Engineer: What is the target?

Analyst: A ribosomal protein from Clostridioides difficile, possibly just one domain of it. The site spans an exposed strand, nearby helices and loops, and the C-terminus.

Engineer: The target sequence is MSGDDSTLLDLKKGKVNLILIAEDASNNTKKLFKDKSTFRNIPYLFFSTKEEIGFAIGKSPRAVVGIKDENFSKKIIELIEI

The starting antibody Fv is VH: QVQLVQSGAEVKKPGASVKVSCKASGYTSRYDYEHWVRQAPGQGLEWMGYIDTLAGDTEYNQKFKDRVTMTRDTSTSTVYMELSSLRSEDTAVYYCARSGQVGGKRYYWGQGTLVTVSS VL: DVVMTQSPLSLPVTLGQPASISCRSSQSVVLKIGETLLHWFQQRPGQSPRRLIYKVSNRASGVPDRFSGSGSGTDFTLKISRVEAEDVGVYYCSQQLHLPYTFGGGTKVEIK

The two are predicted to dock like this:
Amino acid sequence: MSGDDSTLLDLKKGKVNLILIAEDASNNTKKLFKDKSTFRNIPYLFFSTKEEIGFAIGKSPRAVVGIKDENFSKKIIELIEI
Amino acid sequence: QVQLVQSGAEVKKPGASVKVSCKASGYTSRYDYEHWVRQAPGQGLEWMGYIDTLAGDTEYNQKFKDRVTMTRDTSTSTVYMELSSLRSEDTAVYYCARSGQVGGKRYYWGQGTLVTVSS
Amino acid sequence: DVVMTQSPLSLPVTLGQPASISCRSSQSVVLKIGETLLHWFQQRPGQSPRRLIYKVSNRASGVPDRFSGSGSGTDFTLKISRVEAEDVGVYYCSQQLHLPYTFGGGTKVEIK
């Protein structure tokens, strides 16, 4: 089971306010999380690489990260949309 | 500063196809959506679909799904919209627009391309 | 499809007077995080649309402060506090949460 499966579970449980998808994620992963987020009106962003995201959170390369904090989610969106 | 420059006006007969280009300049490569929106004479705006600028994934308005194709050429920063099986009702100005991923803060429009379909 | 309904369709105004345009969506256009993906575009005669207001109330760069947006849920308003000659044109609201993205029918602002 990968970090993708854990993130998908959190997303389905309503625990996620923003999905970050690595720009180098597979097309299947990109589509899966776009579709699941869109269905739930949860924003998603393509950002960075699997390797950079993994490093930033102290883990192995990660294709997807779920952000649970609402205010942090809004801040990330503001910064990326600059 | 981002500029979207579209190809010139086209006159087509019913049943033909048209391919309109939209070239972005002054803009580094980012993961944006490029939309196509048309406006028939004297009418409002109608969203046709988008293509993302990184992976080339498309979303089409179902009204046009079987007739529209959007493609991209990343080396020239150009996106194309092709509309097939043209009819007189497809006479419109076709706009490209480019938006950021969320929030609408970045939203830029091309100058428009008039496509006239007449027999 | 989310239907965006604008009123009025035609809005003649006297220079220097306020103008108000209503936009209603047939469904909520609010993300889970509370951000509302409702935008306003201005189309001056003979020109392309331009971004005016994004996410209900945020003025785009270069848009005068006489333009303001408000609303929540499904009901939204664009106001021009003092109409100037350059404000003539058609104003469109648009929702960009639910595919297909949709626009209102437009409100034509004219100087009377």

How do they meet?

Analyst: The heavy chain (HC) covers target Tyr44 to Phe46, while the light chain (LC) reaches Asn41 to Pro43. Binder residues always carry HC or LC, and numbering is sequential along each chain. All structures and binding changes here are computed, not measured.

Engineer: What does HC Gly104 to Leu do?

Analyst: Predicted affinity is essentially unchanged, so the start remains the reference. Either residue only grazes Glu81, and the larger CDR-H3 side chain finds nothing more to grip.

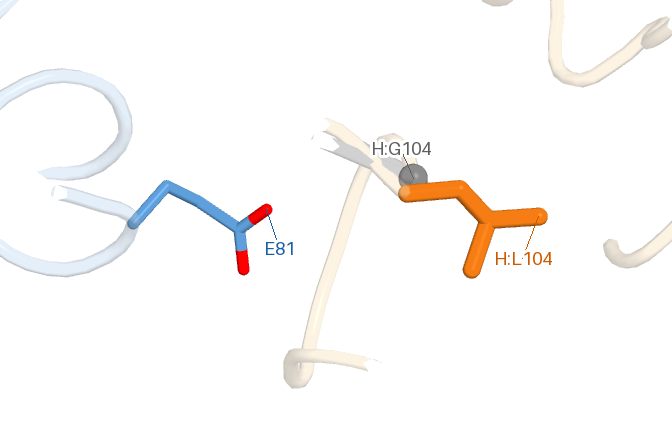
HC Gly104 to Leu near Glu81, with the old side chain gray, the new one orange and target residues blue. The close-ups each come from a single predicted structure, whose polar contacts are dashed; the text follows the consensus of the predictions, so the two can differ.

Engineer: And HC Tyr50 to Arg with LC Lys32 to Arg?

Analyst: Predicted affinity rises, making this the reference. In CDR-H2, HC Arg50 hydrogen-bonds to Tyr44, where tyrosine had no steady contact. In CDR-L1, LC Arg32 keeps lysine's backbone bonds to Gly14, Val16 and Asn41, loses the Asn17 bond and rests against Gly14. Either replacement could be responsible.

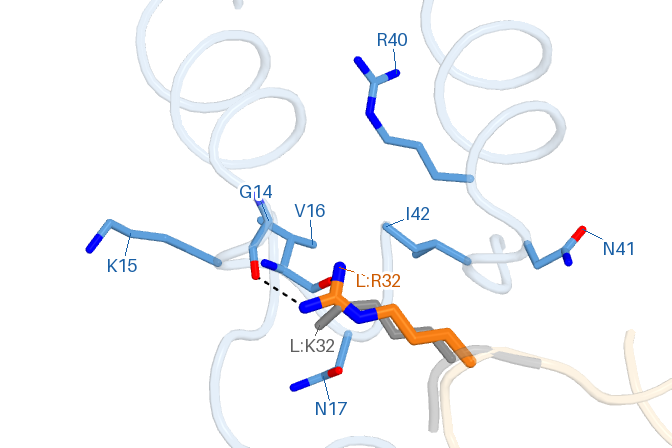
LC Lys32 to Arg beside Gly14, Val16, Asn17 and Asn41.

Engineer: HC Gln101 to Arg?

Analyst: Predicted affinity falls sharply, and the binding pose becomes uncertain. This CDR-H3 glutamine lies against Leu45 and Phe46 and hydrogen-bonds to the Phe46 backbone. A longer, charged side chain probably cannot reproduce that fit.

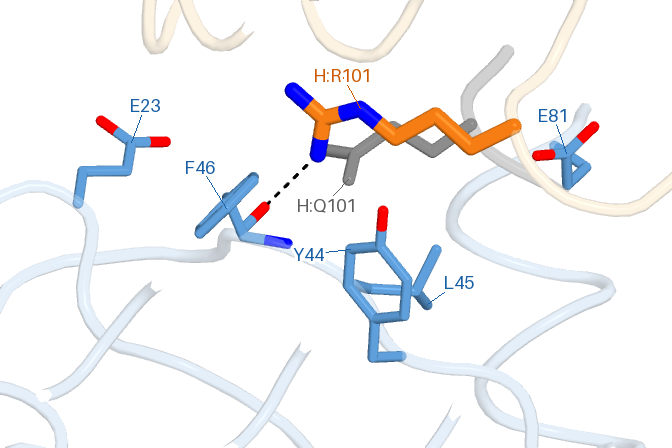
HC Gln101 to Arg near Leu45 and Phe46.

Engineer: What about HC Arg50 back to Tyr, with HC Asp52 to Asn?

Analyst: The pair is predicted to weaken binding. HC Asn52 turns a like-charge encounter with Glu23 into a hydrogen bond, but HC Tyr50 loses the Tyr44 bond, and HC Asp57 switches its salt bridge from Lys34 to Lys30. Those changes may outweigh the relieved repulsion.

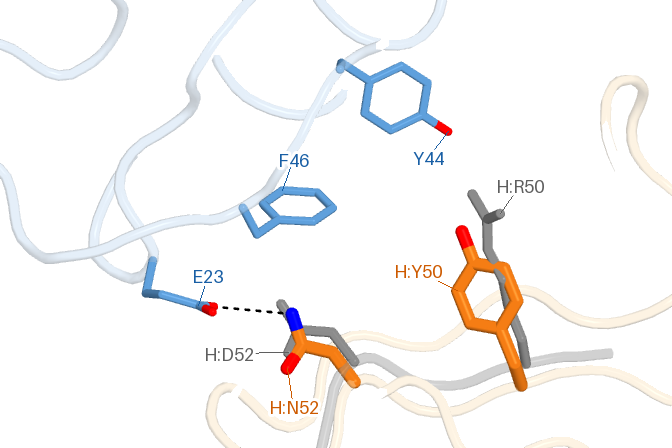
HC Arg50 to Tyr and HC Asp52 to Asn near Glu23, Tyr44 and Phe46.

Engineer: HC Arg106 to Ile with LC Arg32 to Tyr?

Analyst: Predicted affinity drops steeply, with no reliable pose. Both arginines bond to target backbone: HC Arg106, in CDR-H3, at Ile80 to Ile82, and LC Arg32 at Gly14 and Val16. Neither replacement offers comparable hydrogen-bond donors, though the blame cannot be divided.

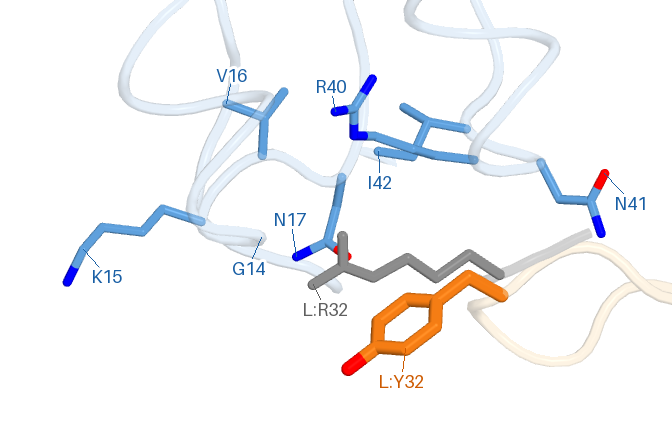
LC Arg32 to Tyr, laid onto the earlier design's pose, near Gly14, Val16 and Asn41.

Engineer: HC Arg30 to Trp with LC Ile33 to Val?

Analyst: This variant is predicted to weaken binding greatly, and its placement is doubtful. HC Arg30, in CDR-H1, only brushes Glu23, whereas LC Ile33 nestles among Asn17, Pro43 and Lys74. Valine may underfill that space, or tryptophan may intrude.

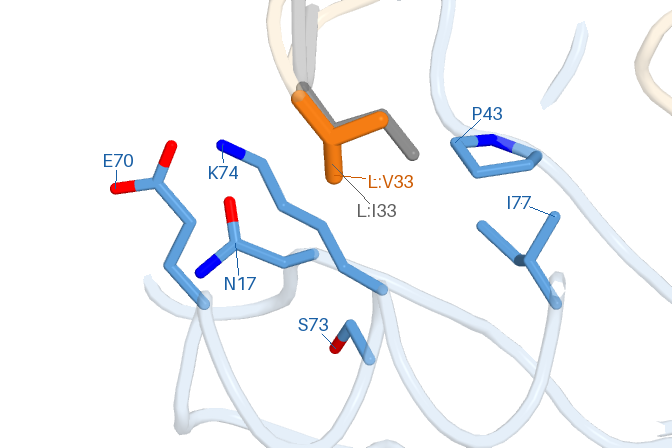
LC Ile33 to Val among Asn17, Pro43 and Lys74.

Engineer: HC Tyr31 to Val with HC Lys105 to Arg?

Analyst: Predicted affinity falls. The HC Tyr31 ring rests on Phe47 and Ile80, which valine scarcely reaches, and HC Arg105 loses the backbone bond to Glu81. Reduced hydrophobic cover is a plausible cause.

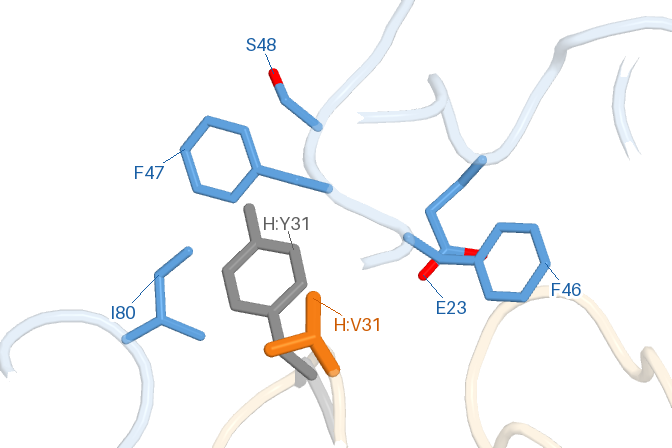
HC Tyr31 to Val near Phe47 and Ile80.

Engineer: HC Tyr33 to Arg with HC Lys105 to Glu?

Analyst: Predicted affinity holds level, and the reference stays. HC residue 33 gives up its Phe46 contact and HC residue 105 its Glu81 bond. Gains elsewhere, including a salt bridge from HC Arg30 to Glu23, may compensate.

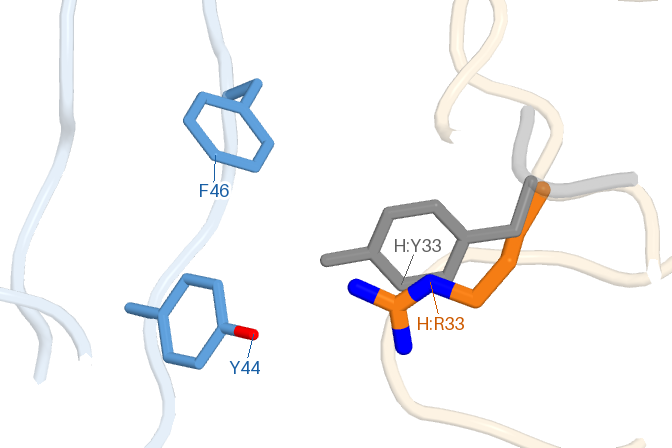
HC Tyr33 to Arg beside Tyr44 and Phe46.

Engineer: HC Leu54 to Gln?

Analyst: It is predicted to strengthen binding and becomes the reference. Leucine presses against charged Glu23, while polar glutamine barely meets it. The benefit may be indirect: HC Arg30 pairs with Glu23, HC Asp52 no longer crowds that charge, and HC Ala55 reaches Phe46.

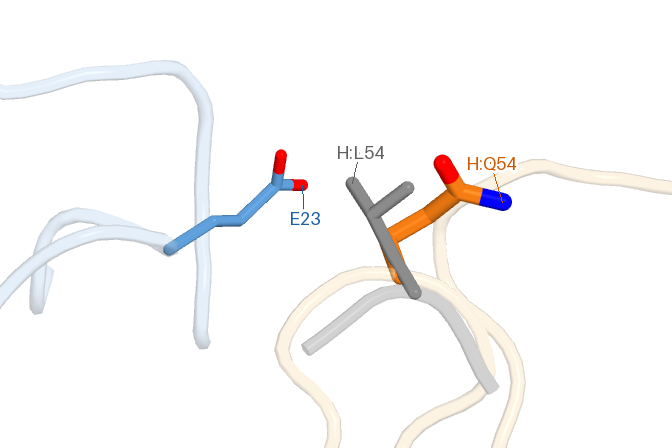
HC Leu54 to Gln beside Glu23.

Engineer: HC Asp57 to Glu with HC Arg106 to His?

Analyst: There is a large fall in predicted affinity. HC Glu57 keeps the Lys34 salt bridge and Phe46 contact, but fits less closely against Lys30 and Lys34. Histidine loses arginine's bonds to the C-terminal backbone, probably for lack of reach.

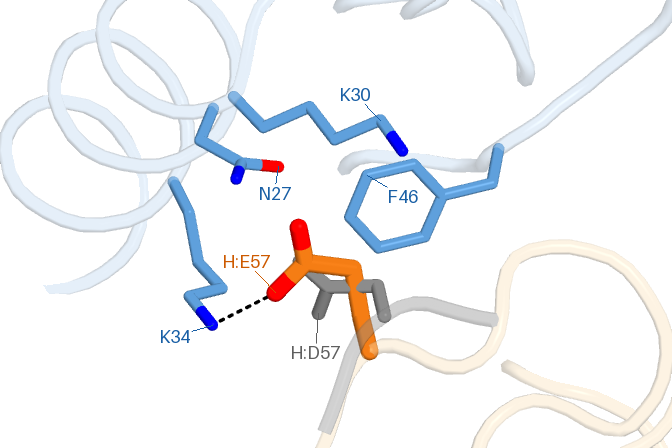
HC Asp57 to Glu near Lys30, Lys34 and Phe46.

Engineer: HC Ser99 to Thr?

Analyst: Predicted affinity falls a long way. Neither residue steadily touches the target, so direct contacts don't explain it. The extra methyl at the base of CDR-H3 may shift neighboring loops, since HC Asp52 and HC Ala55 both leave Phe46.

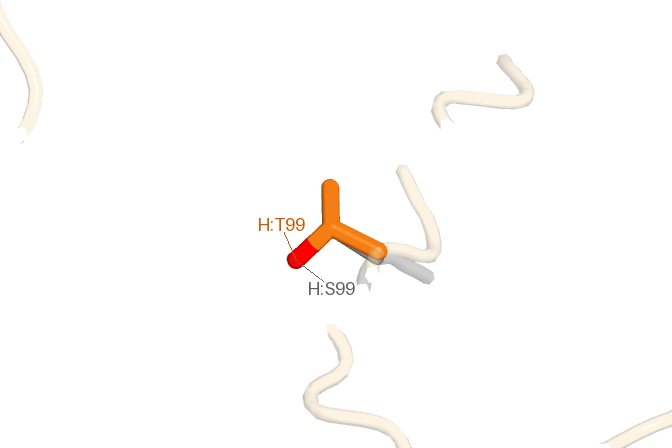
HC Ser99 to Thr, with no target residue close enough to draw.

Engineer: HC Tyr33 to Phe with LC Leu99 to Pro?

Analyst: Predicted affinity rises substantially, and both replacements enter the reference. HC Phe33 settles against Tyr44 and Phe46, which tyrosine was only skimming; shedding the hydroxyl may let the rings sit closer. LC Pro99 grazes Thr38, where leucine had no steady contact, and might reshape CDR-L3. HC Thr58 also gains a backbone bond to Lys34. Neither replacement can take sole credit.

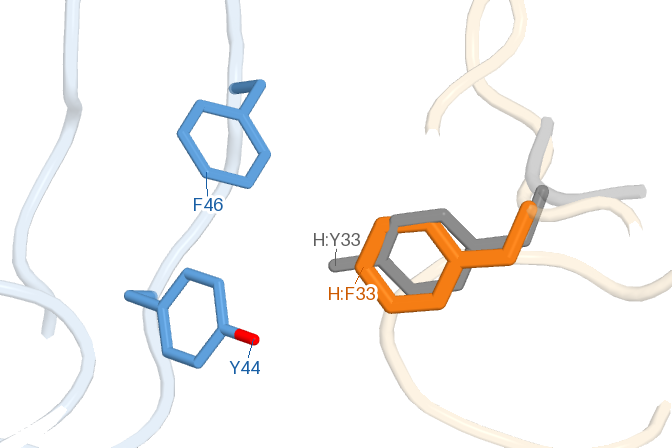
HC Tyr33 to Phe beside Tyr44 and Phe46.

Engineer: HC Arg106 to Glu?

Analyst: That is predicted to weaken binding severely. Glutamate touches Ile82 but cannot donate arginine's hydrogen bonds to the Ile80 to Ile82 backbone. It also brings negative charge toward Glu81, which is probably unfavorable.

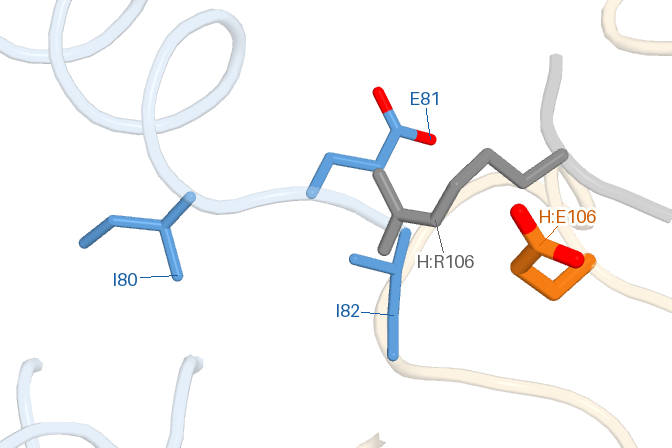
HC Arg106 to Glu beside Ile80, Glu81 and Ile82.

Engineer: HC Ser29 to Arg with LC Ile33 to Phe?

Analyst: Predicted affinity declines sharply. HC Arg29 bonds to the Ile82 backbone, where serine only brushed Ile80, and LC Phe33 trades Asn17 for Glu70 and Ile77. However, HC Arg30 loses its Glu23 salt bridge and HC Ala55 leaves Lys30 and Phe46, suggesting that the added bulk displaces the binder.

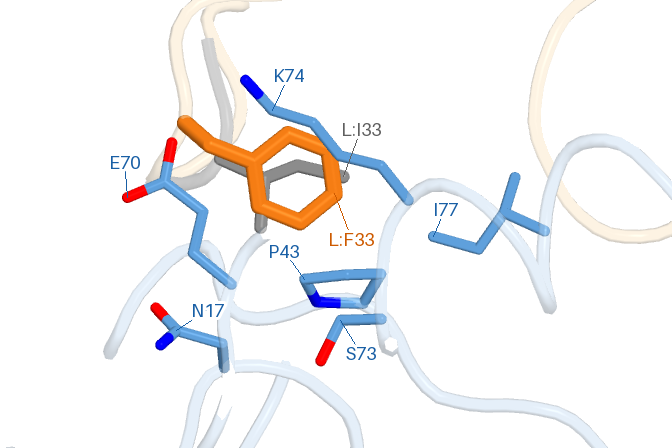
LC Ile33 to Phe among Asn17, Pro43, Glu70, Lys74 and Ile77.

Engineer: HC Asp57 to Glu with LC Leu31 to Met?

Analyst: The combination is predicted to weaken binding considerably. HC Glu57 retains the Lys34 salt bridge and adds contact with Lys30. LC Met31 keeps Pro43 but loses leucine's contact with Asn41, as LC Val30 loses its backbone bond there. CDR-L1 may loosen, though glutamate could also contribute.

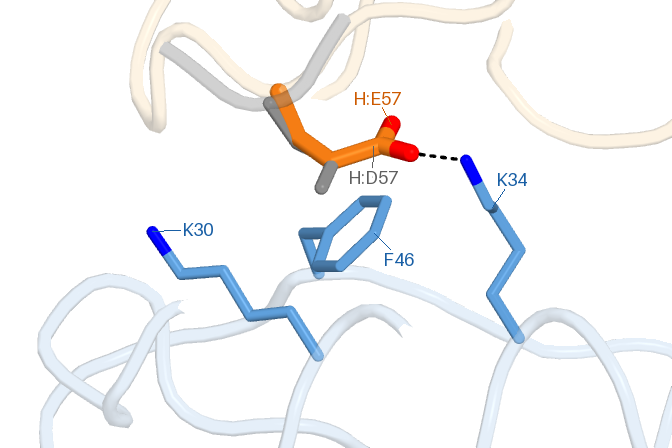
HC Asp57 to Glu near Lys30, Lys34 and Phe46.

Engineer: HC Asp52 to Phe with HC Glu59 to Asp?

Analyst: Predicted affinity goes down. HC Phe52 keeps the Phe46 contact and adds Glu23, but HC Ala55 loses Lys30 and Phe46. HC Asp59, apparently too short, escapes the like charge of Asp35 yet forfeits the Lys34 salt bridge.

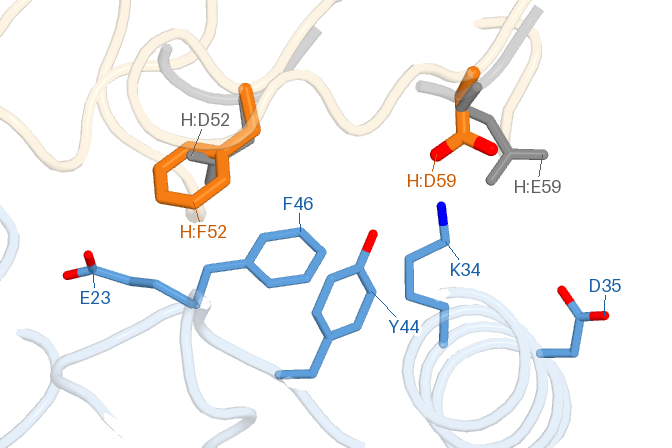
HC Asp52 to Phe and HC Glu59 to Asp near Glu23, Lys34, Asp35 and Phe46.

Engineer: HC Arg106 to His by itself?

Analyst: Predicted affinity falls. Histidine merely grazes Ile82, and the backbone bonds disappear. Together with the glutamate result, this suggests the position needs a long hydrogen-bond donor.

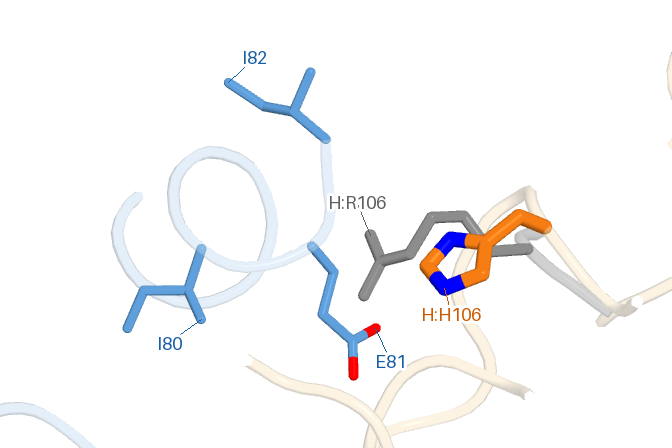
HC Arg106 to His beside Ile80, Glu81 and Ile82.

Engineer: Which design comes out best?

Analyst: The one carrying HC Phe33, HC Arg50, HC Gln54, LC Arg32 and LC Pro99. Its predicted affinity is far above the start's, and its interface is confidently modelled. Its sequence is VH: QVQLVQSGAEVKKPGASVKVSCKASGYTSRYDFEHWVRQAPGQGLEWMGRIDTQAGDTEYNQKFKDRVTMTRDTSTSTVYMELSSLRSEDTAVYYCARSGQVGGKRYYWGQGTLVTVSS VL: DVVMTQSPLSLPVTLGQPASISCRSSQSVVLRIGETLLHWFQQRPGQSPRRLIYKVSNRASGVPDRFSGSGSGTDFTLKISRVEAEDVGVYYCSQQLHPPYTFGGGTKVEIK

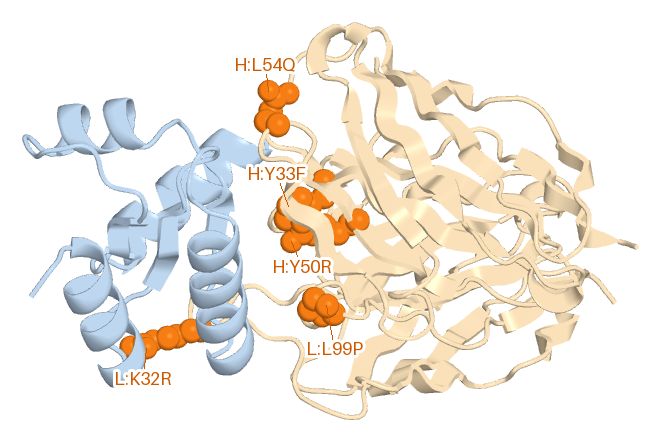
The final complex, target pale blue and binder pale orange, with side chains that differ from the start as orange spheres.

Engineer: So what does this target want from a binder?

Analyst: The predictions favor aromatic cover for Tyr44, Phe46 and Phe47, from HC Phe33 and HC Tyr31, and hydrogen-bond donors that reach exposed backbone: HC Gln101 at Phe46, HC Arg106 at the C-terminus and LC Arg32 at Gly14. HC Arg50 adds a bond to Tyr44. Charges pair Glu23 with HC Arg30, and Lys34 with HC Asp57 and HC Glu59, while branched LC Leu31 and LC Ile33 fit around Pro43.

The predictions favor glutamine over leucine at HC 54, and disfavor arginine at HC 101, histidine or glutamate at HC 106, and even threonine at HC 99. Resizing LC 31, LC 33 or HC 57 also looks risky, though that evidence comes only from paired replacements.